# Mutating a nanobody against a DsrH like protein

The target is a DsrH like protein from unclassified Methanothrix.

Target sequence: MEQDRQLHSDAKGPRVDVFLLTKPPFSERARFCMRLISLSENAVLYLAGDGVYMLLEEALEDLPLNRIVACQEDLEARGVQAKDKTVVLVDFYERLVDDAMNEENKLYAF

Starting nanobody, numbered sequentially rather than by an antibody scheme: QVQLQESGGGLVQAGGSLRLSCAASGSLSSNSFMGWYRQAPGKQREFVAISNEDRSIYAGSVKGRFTISRDNAKNTVYLQMNSLEPEDTAVYYCNVEREINDYWGQGTQVTVSA

Co-folded model of the target and the binder:
């Protein structure tokens, strides 16, 4: 085997803490989610359901990171426009499942 | 344990106004933020509004027409609904999260006639 990456890593890259938020800004669960993201060294935030309201101007200061993925269907249903850096996906749940099924990653759902 | 009681619903003509109230009782901490949701027949419950001490978030369909406010001394949240449209017809629910548990009121019916 070609060095095998020396068994020190898998082919999917470095570990990521995957956070899923479905509750609106200011909710207790949203606040817990943001606090845990702030303690993570490598996080991605997935927004679905009412969680997409985190992208409203009134909520942006509560976001502790820029690596954000949002569900297109949920944005459209709520009339929320994503910001320039947010990844908007039609296949949101397929991407979430792929990230969560990586054995190195941890999923935190809110 | 938290108990929530909504009031203020009723029948109103399009363009009219209503003010909903939600009083919370029981063991509610000062950091518990209350919000409003609604459910029309045959639809899923949808978010309407929530606030913290400084900021408020509204669903796009109600922004500019609805205003959430609170009276901390009475543990009460209000929803002022102006310029009502038939599409606002729904059962309106008050909600609070406390220690990761959701508490809901019984709901109050709002009916907006054309």
């Amino acid at each position: 085997m070609e060095q095998d990456r020396q068994l020190h890593s898998d082919a999917k890259g470095p570990r990521v803490d995957v956070f899923l938020l479905t509750k609106p800004p200011f909710s207790e669960r949203a606040r817990f989610c943001m606090r845990l993201i702030s303690l993570s060294e490598n996080a991605v935030l997935y927004l679905a359901g009412d969680g997409v309201y985190m992208l409203l101007e009134e909520a942006l200061e509560d976001l502790p990171l820029n690596r954000i993925v949002a569900c297109q269907e949920d944005l459209e249903a709520r009339g929320v426009q994503a910001k320039d850096k947010t990844v908007v996906l039609v296949d949101f749940y397929e991407r979430l499942v792929d990230d969560a099924m990586n054995e190195e990653n941890k999923l935190y759902a809110f | 344990q938290v108990q929530l009681q909504e009031s203020g619903g009723g029948l109103v003509q399009a363009g009219g106004s209503l003010r909903l109230s939600c009083a919370a009782s029981g063991s509610l901490s000062s950091n518990s933020f209350m919000g409003w949701y609604r459910q029309a027949p045959g639809k899923q419950r949808e978010f309407v509004a929530i606030s913290n001490e400084d900021r408020s978030i509204y669903a796009g369909s109600v922004k500019g027409r609805f205003t959430i406010s609170r009276d901390n001394a009475k543990n009460t949240v209000y929803l002022q609904m102006n310029s009502l449209e038939p599409e606002d017809t729904a059962v309106y629910y008050c909600n609070v999260e406390r220690e990761i548990n959701d508490y809901w009121g019984q709901g109050t019916q709002v009916t907006v006639s054309a």

Nothing here rests on measurement: every structure and outcome is a computed prediction.

1. A59G/D102N ranks far below the starting design, which remains the incumbent. In CDR3, D102 forms salt bridges with target K23 and R29, which a neutral amide cannot reproduce. In CDR2, A59 only grazes target Y53. The variant has no reliable placement on the target, and the effects of the two mutations cannot be separated.

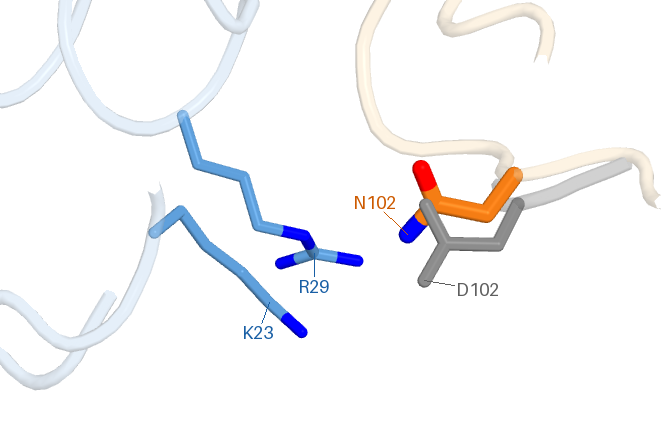
D102N beside target K23 and R29, with the old side chain gray, the new one orange and target residues blue. Here and below, any dashes link polar atoms that lie close in one sampled model; the text goes by what most predictions agree on, which may be fewer bonds.

2. S56T is computed to be strongly unfavorable. Serine and threonine alike only brush target F26 and E58 from this CDR2 position. Elsewhere, N31 loses its backbone hydrogen bond to target R31, while N52 and I100 lose their packing against target F26 and F32, respectively. Threonine's branched side chain may disturb the loop's seating.

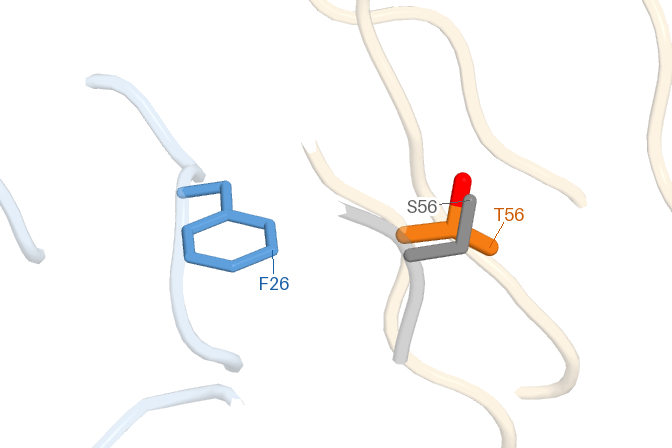
S56T with target F26.

3. N52Y/R98K ranks much worse than the incumbent. Beforehand, N52 in CDR2 rests against target F26, and R98 in CDR3 makes a backbone hydrogen bond to target E28. Tyrosine may be too bulky beside that phenyl ring, but the variant yields no dependable complex in which to check.

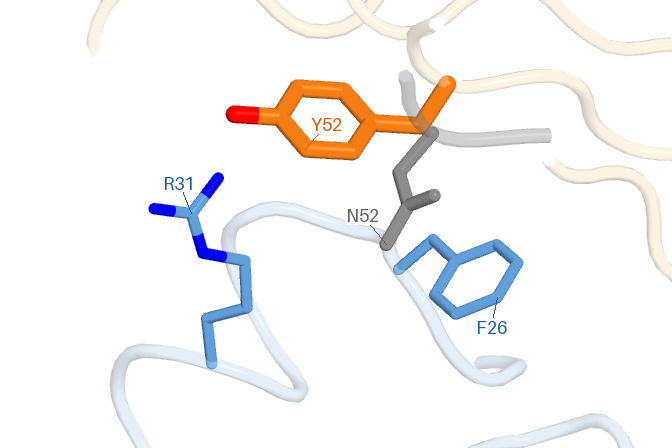
N52Y with target F26 and R31.

4. R98K alone ranks better and becomes the incumbent. Lysine keeps the positive charge but only skims target E28, without the backbone hydrogen bond, and I100 stops packing against target F32. These losses do not explain the gain. The result does suggest that N52Y was the damaging half of the previous pair.

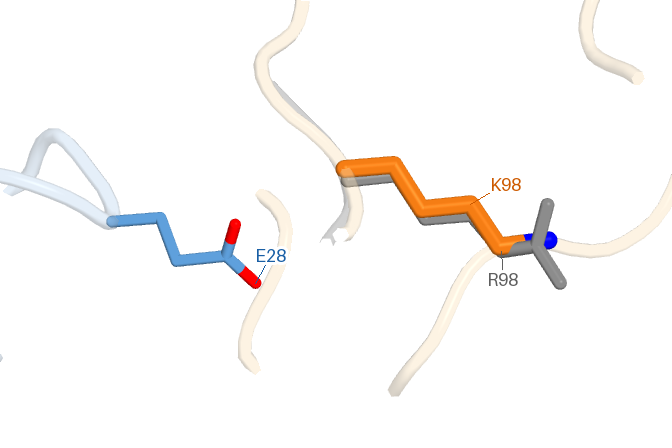
R98K with target E28.

5. E97D, made with K98 in place, ranks far lower. In CDR3, E97 hydrogen-bonds to the backbone of the target's helical E28 and R29 and forms a salt bridge with the latter. Aspartate keeps the R29 interactions and meets target S27, but both it and I100 lose their hydrogen bonds to target E28. Since the charge is unchanged, glutamate's extra methylene probably supplies necessary reach.

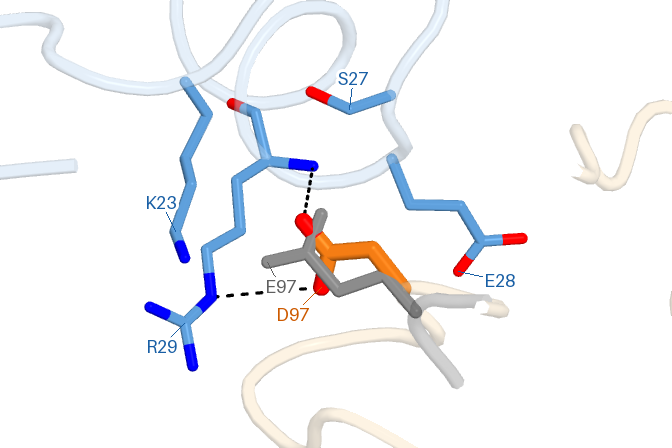
E97D with target K23, S27, E28 and R29.

6. I50Y underperforms badly in silico. I50 in CDR2 makes nonpolar contact with F26, on a target loop. With tyrosine there, the prediction settles on no convincing arrangement, perhaps because a larger ring with a hydroxyl cannot fit the space isoleucine fills.

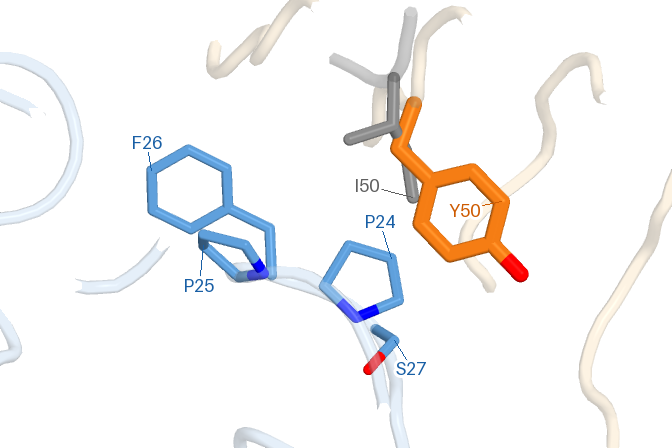
I50Y with target P24, P25, F26 and S27.

7. A59G on its own ranks far worse. Glycine, like alanine, hardly reaches target Y53, yet I100 loses its backbone hydrogen bond to target E28. Added flexibility in CDR2 is a possible cause. Because A59G is harmful by itself here, variant 1 says little about D102N.

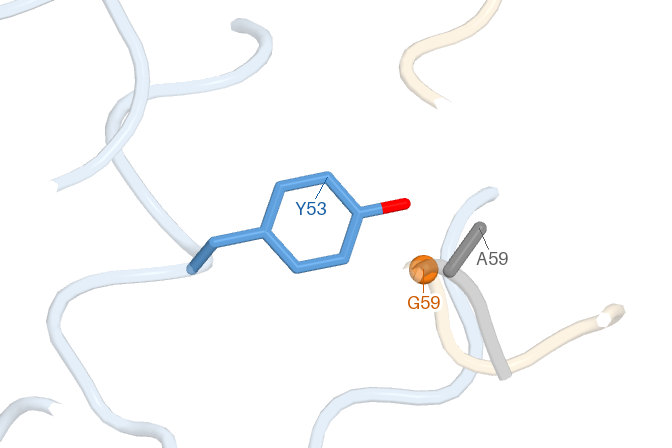
A59G with target Y53.

8. S51Q/N52R, in CDR2, is computed to be highly unfavorable. Position 51 gives up its faint contact with target F26. R52 still lies against that ring but brings a positive charge near target R31, and N31 loses its hydrogen bond there. E97 gains contact with target S27 while losing its packing and backbone hydrogen bond with target R29. Repulsion between the arginines is plausible, although S51Q may contribute.

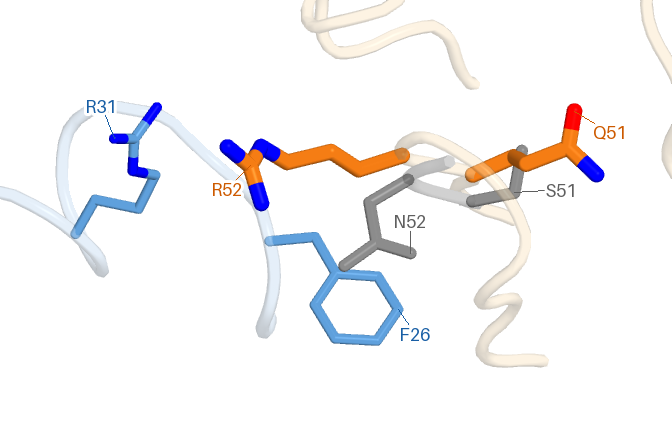
S51Q/N52R with target F26 and R31.

9. S51F/R55H ranks much lower. S51 is peripheral, but R55 in CDR2 is heavily engaged: it forms salt bridges with target E61 and D62, hydrogen-bonds to the backbone of target E58, and leans against target F26 and E61. Histidine, shorter and mostly neutral, is unlikely to do all this. The variant cannot be placed with confidence, and neither mutation is isolated.

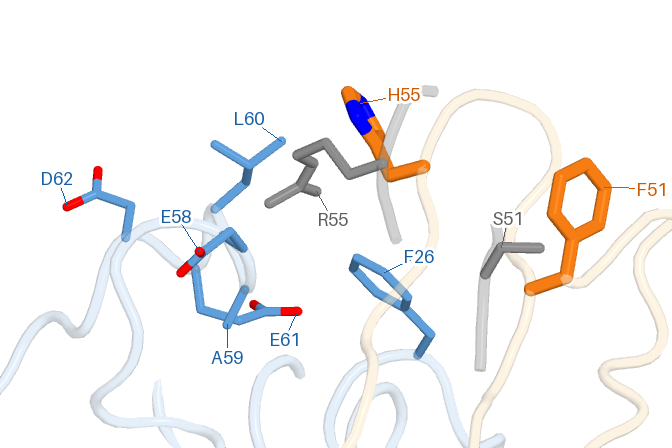
S51F/R55H with target F26 and E58 through D62.

10. N31I/I57L underperforms the incumbent by a wide margin in silico. In CDR1, position 31 loses its hydrogen bond and packing with target R31. In CDR2, leucine keeps isoleucine's contacts with target P25, F26, E58 and A59. The binder shifts, however: F33 trades target R31 for P24 and S27, S32 gains a hydrogen bond to target E28, and framework F47 leaves target P24. Either mutation could drive the movement.

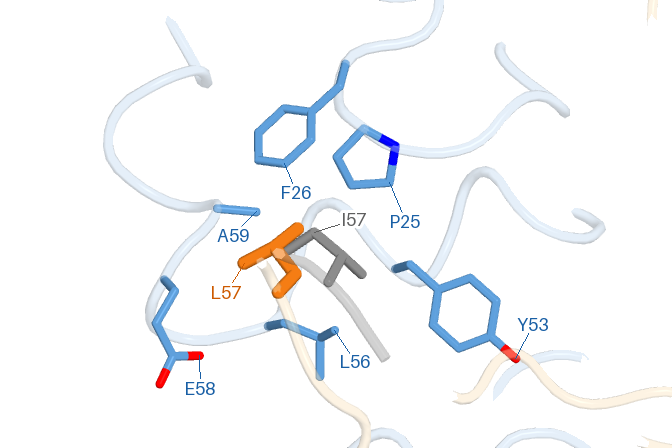
I57L with target P25, F26, Y53, L56, E58 and A59.

11. S56P/I57T ranks far worse. S56 has little contact, whereas I57 nestles between the target loops carrying P25 and F26 on one side and E58 and A59 on the other. No trustworthy complex emerges. Proline may distort CDR2, and threonine would offer those loops less nonpolar surface.

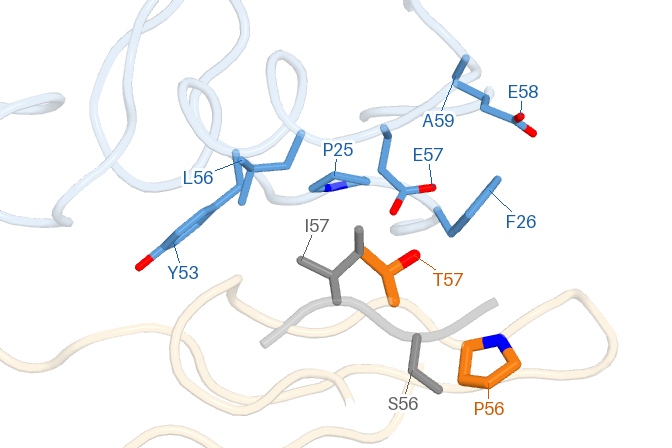
S56P/I57T with target P25, F26, Y53 and L56 through A59.

12. S32D/I100F outperforms the incumbent in silico, and both mutations are carried forward with R98K. Position 32 in CDR1 has no persistent target contact before or after. In CDR3, F100 keeps the backbone hydrogen bonds to target E28 and R29 and adds packing against those residues and target F32. E97 gains a salt bridge with target K23, though it no longer packs against target E28. An aromatic ring covering more of the helix is an appealing explanation, but S32D may share the credit.

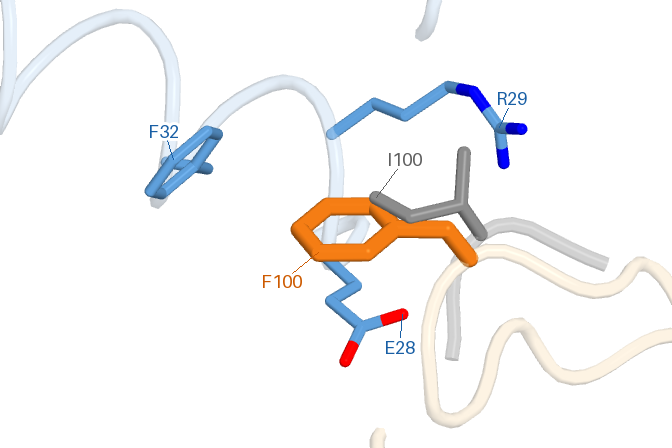
I100F with target E28, R29 and F32.

13. S56W/E99L ranks far below the new incumbent. Despite its size, W56 only grazes target F26 and E58. In CDR3, L99 keeps the backbone hydrogen bond to target E28, adds another to target R29, and packs against target R29 and F32. Meanwhile N31, F47 and N52 lose contacts with target R31, D50 and F26, respectively. Local gains seem to be outweighed across the interface, though the responsible mutation is unclear.

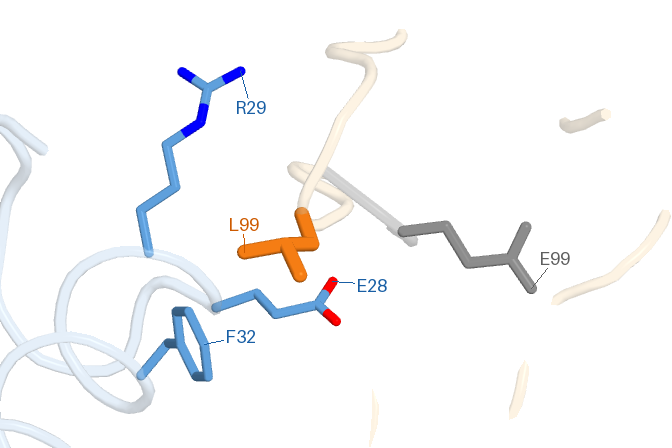
E99L with target E28, R29 and F32.

14. N31F is computed to be very unfavorable. The backbone hydrogen bond to target R31 disappears, phenylalanine finds no lasting partner, and I57 loses contact with target Y53. As with isoleucine in variant 10, a hydrophobic replacement disengages, suggesting that the small, polar asparagine helps position CDR1.

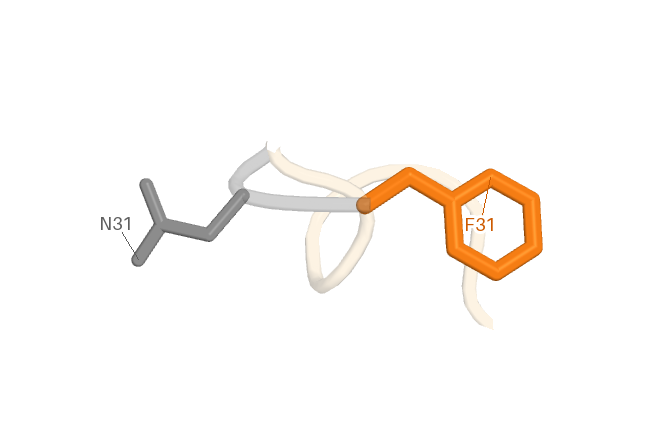
N31F, with the old binder laid onto the new pose and no target residue near enough to draw.

15. E97Y/N101Q, in CDR3, ranks much worse. N101 has no stable contact, but E97 pairs with target K23 and R29 and hydrogen-bonds to the backbone of target E28 and R29. The variant has no reliable binding geometry. Replacing that carboxylate with a bulky neutral ring is the likelier cause, although N101Q is not tested alone.

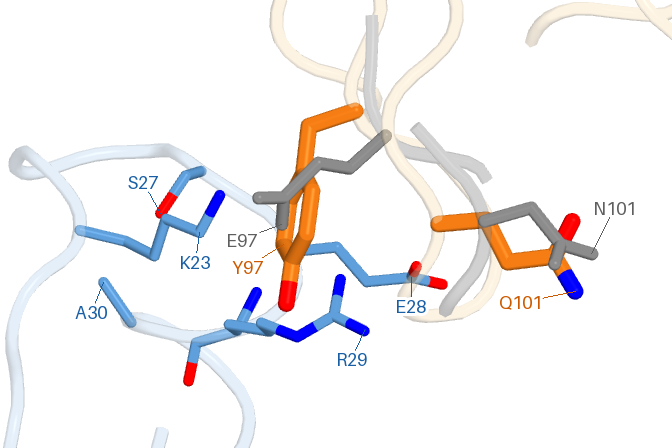
E97Y/N101Q laid onto the earlier design's pose, with target K23 and S27 through A30.

16. Y58R ranks far lower than the incumbent. This CDR2 tyrosine lightly touches target Y53 and L56, and arginine brushes only the latter. E97 regains packing against target E28, but N31 loses its hydrogen bond to target R31, and N52 and R55 lose packing against target F26 and E61, respectively. The tyrosine may therefore matter mainly as structural support.

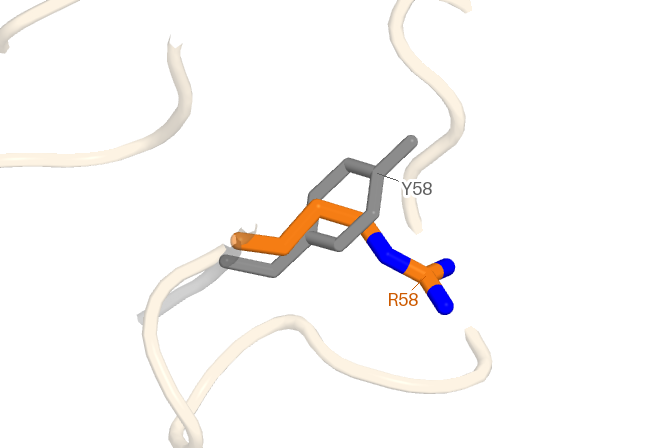
Y58R, with no target residue near enough to draw.

17. R55W underperforms severely in silico. Arginine's contacts, including the salt bridges with target E61 and D62, vanish. The nanobody adopts a different pose, in which tryptophan lies against target V16, V44, R95 and D99 and hydrogen-bonds to the last of these. The charged side chain appears to help fix the original orientation.

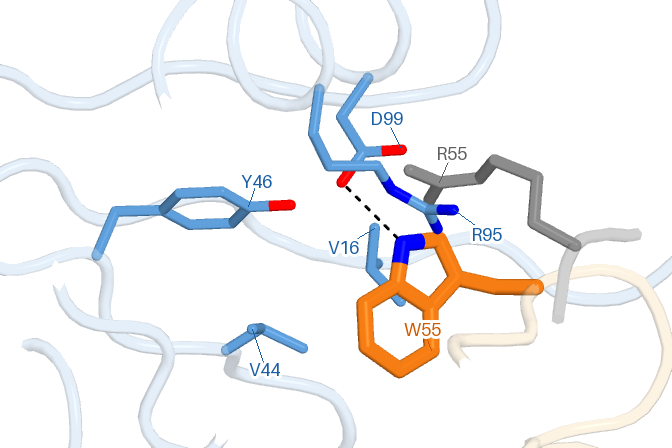
R55W with target V16, V44, Y46, R95 and D99, the old binder laid onto the new pose.

The best design overall is variant 12, which carries S32D/R98K/I100F. It ranks far higher than the start, and its interface is predicted with confidence.

Final sequence: QVQLQESGGGLVQAGGSLRLSCAASGSLSSNDFMGWYRQAPGKQREFVAISNEDRSIYAGSVKGRFTISRDNAKNTVYLQMNSLEPEDTAVYYCNVEKEFNDYWGQGTQVTVSA

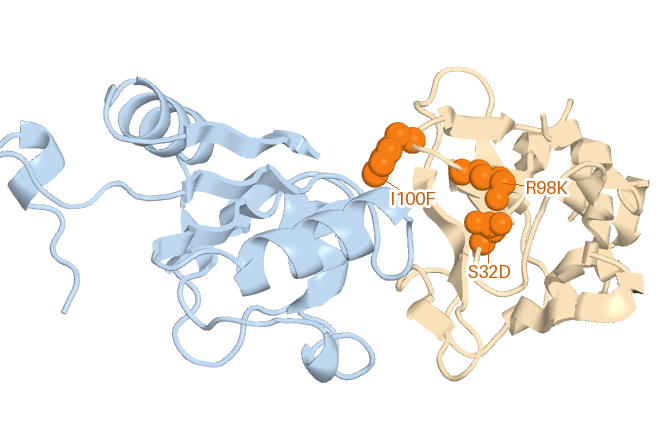
The final complex, with the target pale blue, the binder pale orange and the S32D/R98K/I100F side chains as orange spheres.

The predictions favor a binder that surrounds target F26 with closely fitting side chains: F33, I50, N52 and I57, with framework F47 covering target P24, D50 and Y53. Complementary charges flank this patch. R55 and K63 meet the acidic target residues E58, E61 and D62, while E97 and D102 meet the basic region around target K23 and R29. Position 97 appears to need glutamate's length as well as its charge.

Along the target helix, the favored design makes backbone hydrogen bonds through N31, E99 and F100 and sets the aromatic ring of F100 against target F32. That phenylalanine is favored in combination with D32, and lysine is preferred to arginine at 98 for reasons the contacts leave open.

The predictions argue against removing the charge at binder position 55, shortening E97, adding bulk at 50 or, probably, 52, and making 31 hydrophobic. They also favor leaving S56, Y58 and A59 alone: these residues hardly touch the target, yet a single mutation at each ranks far worse.